Interviewer: The target is arsenate reductase from Flavobacteriales.

Target sequence: MILIYHDPNSIESIECLNILKKNKKKHKIVKYLENPPTENKLKKIVNKLDIRPYNLIKTEDSLWKEHYQEFVKNEGDFEDIEYIKVLTEFPQLIRTPIVVEGKKAVLCDPPEKVFSFINE

Starting minibinder: MKAPKLKGKILELTDKDGNKYIVIVKGEIIEQSDDPNKSKVKVTAYIPQTKEKYEAVVFYNKAKEFMEKVFAQKSFDTVLEKIKKFFAEN

This is the structural model for those sequences.
């Protein structure tokens, strides 16, 4: 089962979802803005993505710039769990679309990266 | 002998009325000493929702003790009280 962490207000996320639909790939939409992922879910996602949790943060978002940027300049200032906690509290800061199938996860920005789930 | 790095925390705390606050606390070693307890640490605390910022330079053992006491707390009111006391004294 393909899961897509989808932001309905993001052009990139909409395009990614449409690629799945156009290619008739069975999928489930995760409404992560309404139902934030748990800490354990995010730990699994970042592990599958093979990135540090800091790199999943939308640092260009105004919430991050206003409240965090001054004090959180380097990924090494805090333990990884602290960044995961921020994402559970403010799911708007999660970089999306994230597409997950089994052990595979891809941050589909640009949206064309979703073809790795279609072309096998 | 160098003082070990002090890792900060990004705390999510609740006050007595149920309001949630973020409190960011970190300590940066700015001067290492042969006696690690004499190393100087810039301690900062920031509360995004109130825009309150606190900063002081203290010896390492004092920074570590403060941070450990704050990180053990669950209540925003208690943490804010400890922050205000520590930074008023330093």
């Amino acid at each position: 089962m393909i899961l897509i962490y989808h932001d309905p207000n993001s052009i990139e996320s909409i395009e990614c979802l449409n690629i799945l639909k156009k290619n008739k790939k069975k999928h489930k939409i995760v409404k992560y803005l309404e139902n934030p992922p748990t800490e354990n879910k995010l730990k699994k996602i970042v592990n599958k993505l093979d990135i540090r949790p800091y790199n999943l943060i939308k640092t260009e978002d105004s919430l991050w710039k206003e409240h965090y940027q001054e004090f959180v300049k380097n990924e090494g200032d805090f333990e990884d769990i602290e960044y995961i906690k921020v994402l559970t509290e403010f799911p708007q800061l999660i970089r999306t679309p994230i597409v997950v199938e089994g052990k595979k996860a891809v941050l589909c920005d640009p949206p064309e990266k979703v073809f790795s789930f279609i072309n096998e | 002998m160098k003082a070990p790095k002090l890792k900060g925390k990004i705390l999510e705390l609740t006050d007595k009325d149920g309001n949630k606050y973020i409190v960011i606390v970190k300590g940066e070693i700015i001067e290492q000493s042969d006696d690690p307890n004499k190393s100087k640490v810039k301690v900062t605390a920031y509360i995004p929702q109130t825009k309150e910022k606190y900063e002081a330079v203290v010896f390492y053992n004092k920074a570590k003790e403060f941070m450990e006491k704050v990180f053990a707390q669950k209540s925003f009111d208690t943490v804010l009280e400890k922050i205000k006391k520590f930074f008023a004294e330093n």

All structures and outcomes here are computed predictions, not measurements.

The first trial makes the binder substitution P48H. What happens?

Designer: The predicted effect is positive. Pro48, in a binder loop, rests against the target's His67. Histidine keeps that contact, reaches target Tyr68 and Phe90, and hydrogen bonds to Tyr68, so it probably fills this aromatic patch more fully. This variant becomes the parent, the design that further substitutions build on.

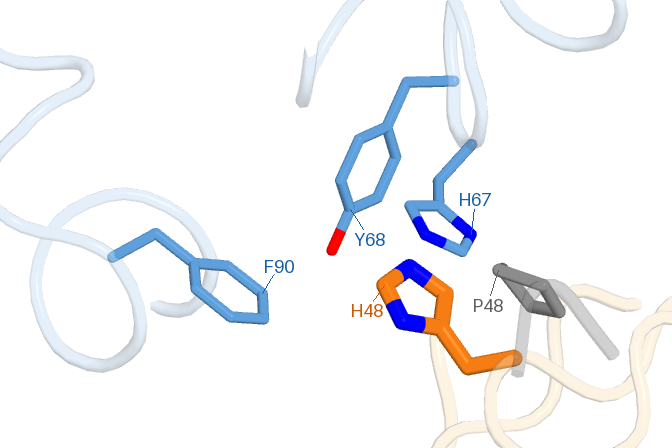
P48H beside target His67, Tyr68 and Phe90, with the old side chain gray, the new one orange and target residues blue. Dashes in these pictures mark polar contacts in a single prediction; only those that persist from model to model count as bonds in the text.

Interviewer: What about E28A, on the binder's second strand?

Designer: It is predicted to be tolerated, without gain, so the parent stays. Glu28 forms a salt bridge with target Lys73 that alanine cannot make, which suggests the pairing contributes little.

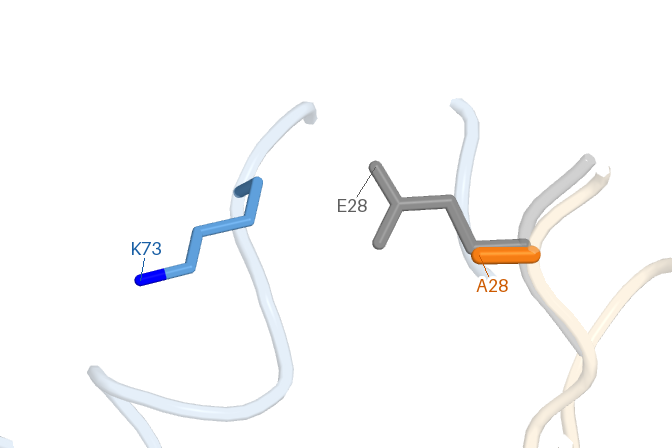
E28A with target Lys73.

Interviewer: And I10T+E28R?

Designer: That variant is predicted to bind far worse. Ile10, on the first strand, lies against target Tyr68, Phe78 and Glu82; the smaller, polar threonine keeps only the backbone hydrogen bond to Glu82. Arg28 also puts a positive charge beside target Lys73. Lost hydrophobic contact, repulsion or both could be responsible.

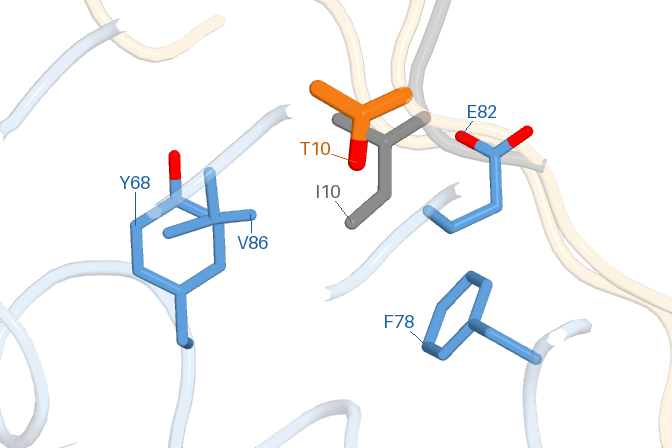
I10T with target Tyr68, Phe78, Glu82 and Val86.

Interviewer: How does V57I fare?

Designer: The predicted effect is neutral, and it is not kept. Neither valine nor isoleucine at this fourth-strand position makes lasting contact with the target.

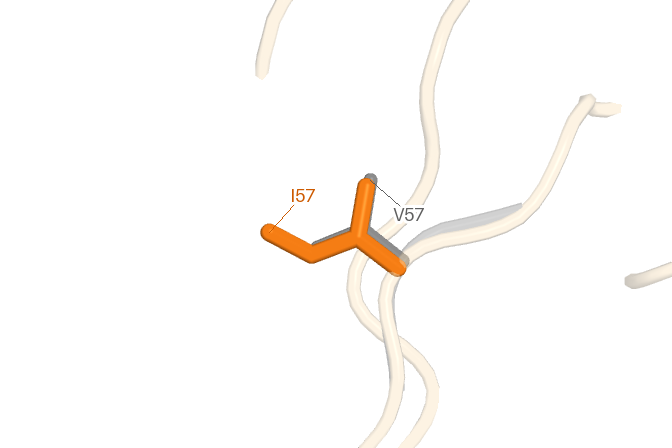
V57I, with no target residue close enough to draw.

Interviewer: What does H48Y do?

Designer: It makes the design far less likely to bind, by the model. His48 fits against target His67, Tyr68 and Phe90, whereas the tyrosine variant cannot be placed reliably. Its longer, rigid ring may be too bulky for the site.

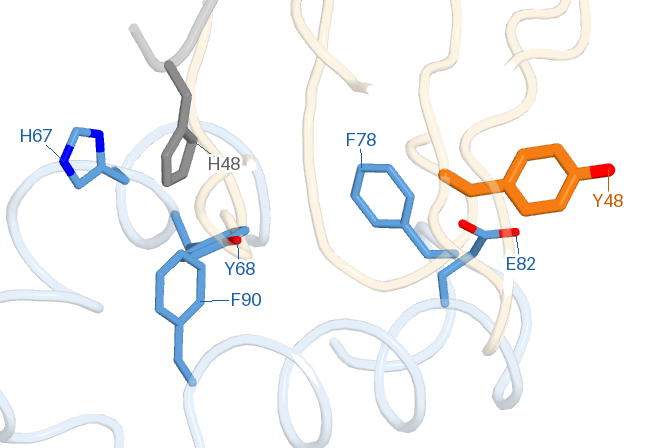
H48Y overlaid on the parent's pose, with target His67, Tyr68 and Phe90.

Interviewer: How about E12F+T44S?

Designer: The pair is predicted to be very damaging. In the parent, first-strand Glu12 only grazes target Lys85, while third-strand Thr44 leans on target Phe71. Serine removes a methyl group and phenylalanine adds bulk, but the variant has no dependable binding mode, and neither substitution can be singled out.

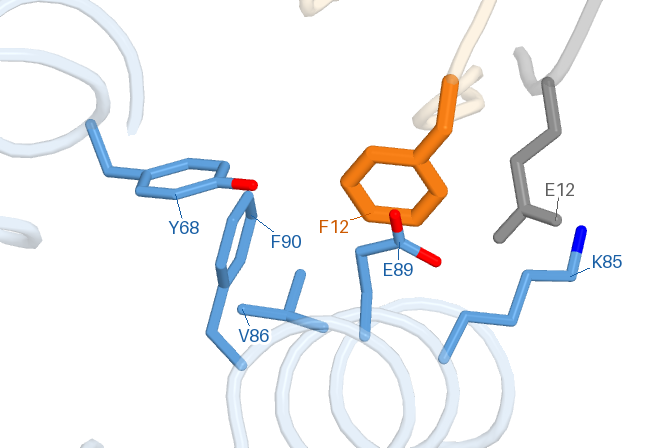
E12F with target Tyr68, Lys85, Val86, Glu89 and Phe90.

Interviewer: And K53N, on the fourth strand?

Designer: It is predicted to bind about as well as the parent, which stays. Asparagine loses the salt bridge to target Glu70 but still touches target Phe71. This charge pair also looks dispensable.

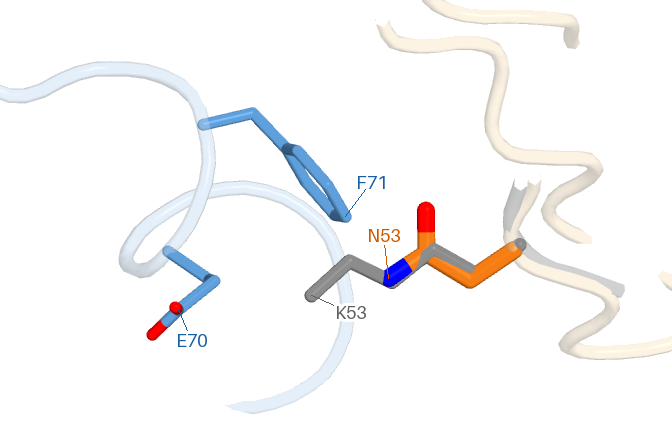
K53N with target Glu70 and Phe71.

Interviewer: What comes of D17K+H48I?

Designer: This is expected to be a much weaker binder, with an uncertain position on the target. The binder's loop residue Asp17 has no stable target contact, so suspicion falls on replacing His48. Isoleucine branches near the backbone and may fit the aromatic patch poorly, though D17K could contribute.

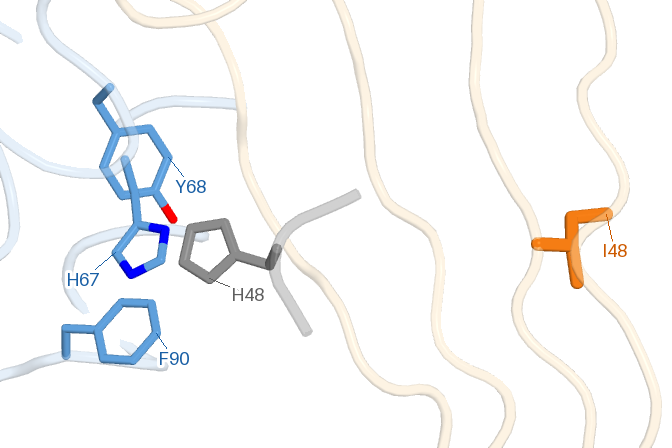
H48I overlaid on the parent's pose, with target His67, Tyr68 and Phe90.

Interviewer: What happens with G8I?

Designer: The predicted effect is strongly negative. The binder's Gly8, in a loop, makes a backbone-to-backbone hydrogen bond with target Asp77; with isoleucine, no convincing complex emerges. A branched side chain may block that close approach or disfavor the loop shape that glycine allows.

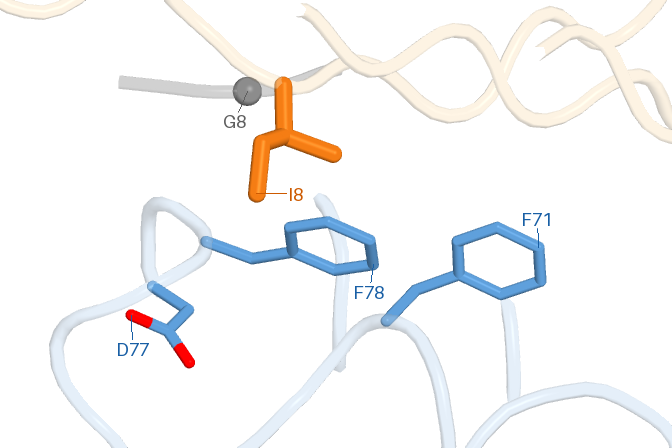
G8I with target Phe71, Asp77 and Phe78.

Interviewer: And H48Y+A72S?

Designer: It is predicted to bind far worse, and its placement is unreliable. Ala72, in the binder's helix, has no lasting target contact. H48Y alone already gives a large loss, and serine evidently does not rescue it.

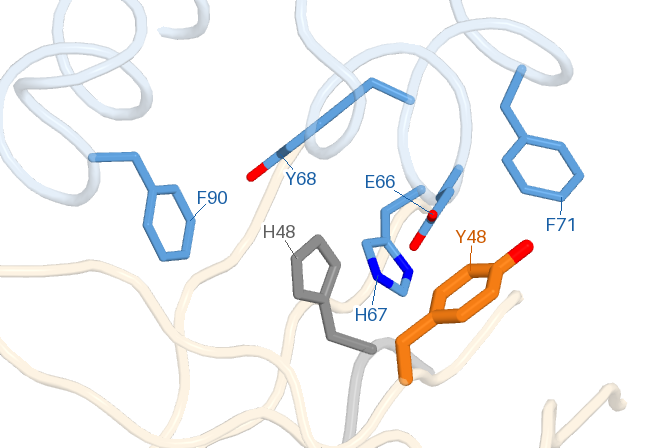
H48Y with target Glu66, His67, Tyr68, Phe71 and Phe90.

Interviewer: How does P4E+K74D fare?

Designer: The pair is predicted to be advantageous, and joins His48 in the new parent. Both positions are in binder loops, and neither engages the target steadily before or after. The binder becomes more negative, but the contacts do not explain the gain or show which substitution matters.

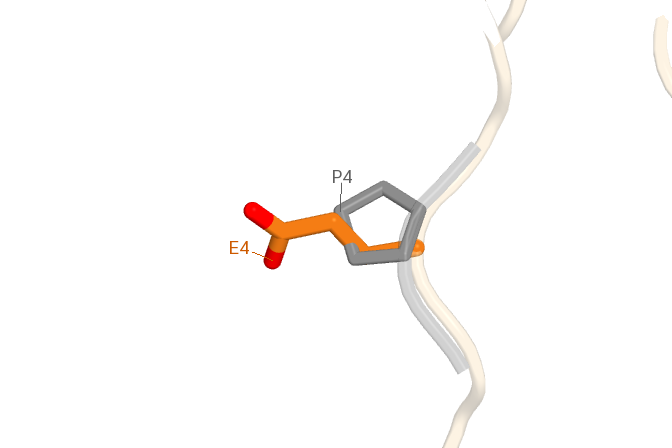
P4E, with no target residue close enough to draw.

Interviewer: What about K38D+H48R?

Designer: By the model, that variant is much less likely to bind. In this parent, His48 touches target His67 and Phe90, while loop residue Lys38 has no regular partner on the target. The variant's binding mode is unresolved. Arginine may be too large or too charged for the patch, although K38D cannot be excluded.

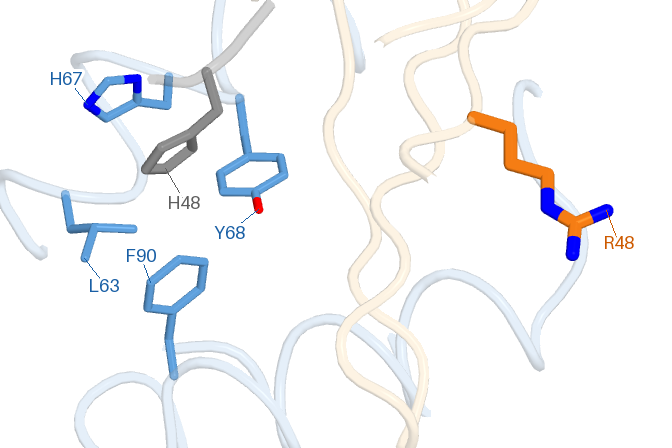
H48R overlaid on the parent's pose, with target Leu63, His67, Tyr68 and Phe90.

Interviewer: And H48M?

Designer: It is expected to be a much stronger binder, and becomes the parent. Methionine keeps the contacts with target His67 and Phe90 and adds Tyr68, although binder Ile10 no longer presses against target Glu82. A flexible, unbranched, nonpolar side chain can plausibly settle among those rings in a way that tyrosine, isoleucine and arginine cannot.

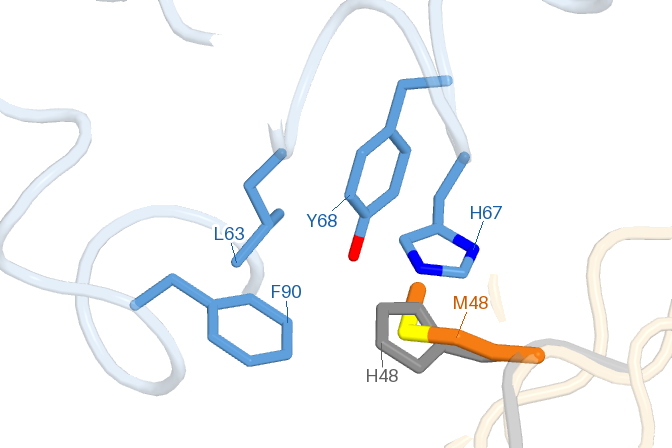
H48M with target Leu63, His67, Tyr68 and Phe90.

Interviewer: What does K7Q do?

Designer: It is predicted to be tolerated, leaving the parent unchanged. Like lysine at this loop position, glutamine lies along target Phe78 and Glu79, but its hydrogen bond moves from the target backbone at Gly76 to Asp77. Binder Lys5 and Gly8 lose their links to Asp77, while Ile10 regains its contact with target Glu82. The changes seem to balance.

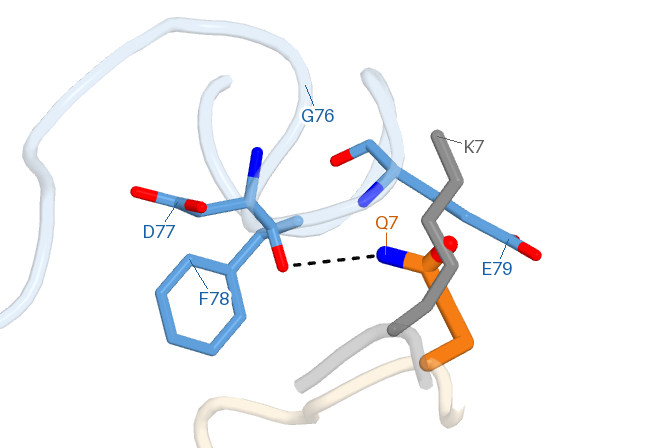
K7Q with target Gly76, Asp77, Phe78 and Glu79.

Interviewer: How about K7I+K53G?

Designer: Here the predicted effect is strongly negative, with no trustworthy placement. Isoleucine cannot make Lys7's side-chain hydrogen bond to the target backbone. Glycine removes the side chain that meets target Glu70 and Phe71, and may loosen the strand. Both positions accept an amide, so lost charge alone seems an unlikely cause, but either substitution could be responsible.

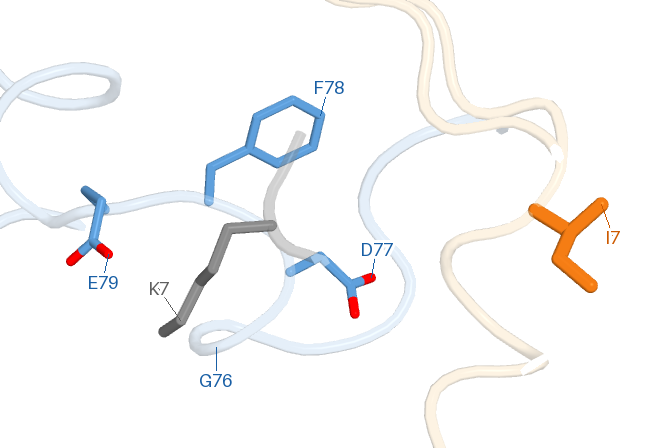
K7I overlaid on the parent's pose, with target Gly76, Asp77, Phe78 and Glu79.

Interviewer: And I24P, on the second strand?

Designer: It is predicted to be severely damaging. Ile24 nestles against target Tyr68, Phe71 and Phe78, whereas proline reaches only Phe71. Binder Met48 also trades target Tyr68 for Leu63, and Lys53 loses target Phe71. Proline lacks a backbone amide hydrogen and probably distorts the sheet, spreading the damage.

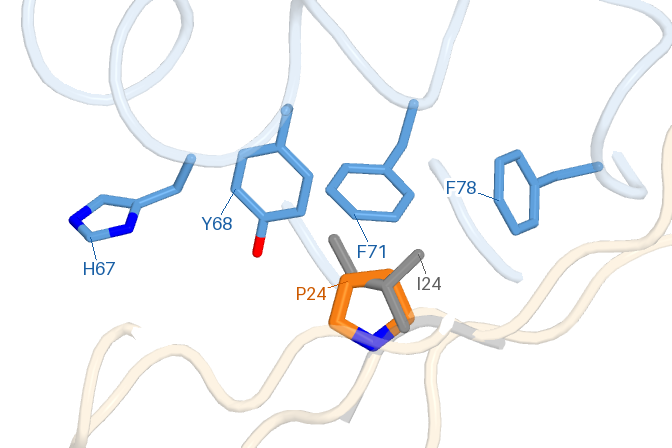
I24P with target His67, Tyr68, Phe71 and Phe78.

Interviewer: Which design comes out best overall?

Designer: The one carrying P4E+P48M+K74D relative to the start. It is predicted to bind far better than the starting design, with a confidently modelled interface.

Final sequence: MKAEKLKGKILELTDKDGNKYIVIVKGEIIEQSDDPNKSKVKVTAYIMQTKEKYEAVVFYNKAKEFMEKVFAQDSFDTVLEKIKKFFAEN

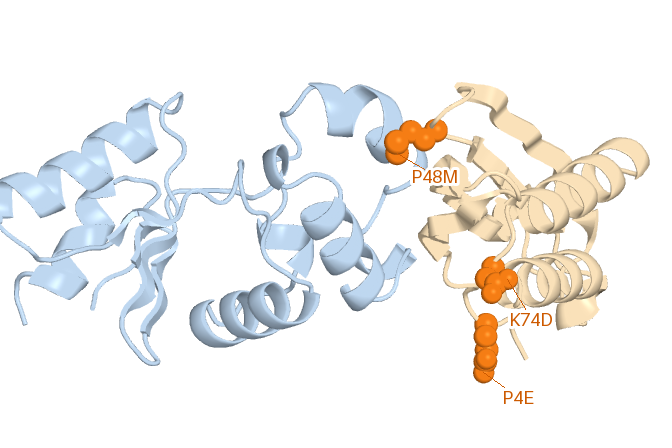
The final complex, with the target pale blue, the binder pale orange and side chains that differ from the start as orange spheres.

Interviewer: What does this target want from a binder?

Designer: The predictions favor nonpolar contact with the target's His67, Tyr68, Phe71, Phe78 and Phe90. On the binder, that means flexible methionine at 48, isoleucine at 24 and probably at 10, supported by Ile22, Thr44 and Tyr46. They also favor glycine at 8 and a hydrogen-bond donor such as lysine or glutamine at 7. The salt bridges from binder positions 28 and 53 each appear expendable, while Glu4 and Asp74 are favored as a pair for unexplained reasons.

The predictions argue against tyrosine at 48, isoleucine at 8 and proline at 24. Isoleucine or arginine at 48, threonine at 10, isoleucine at 7 and glycine at 53 also look risky, though each appears only alongside another substitution.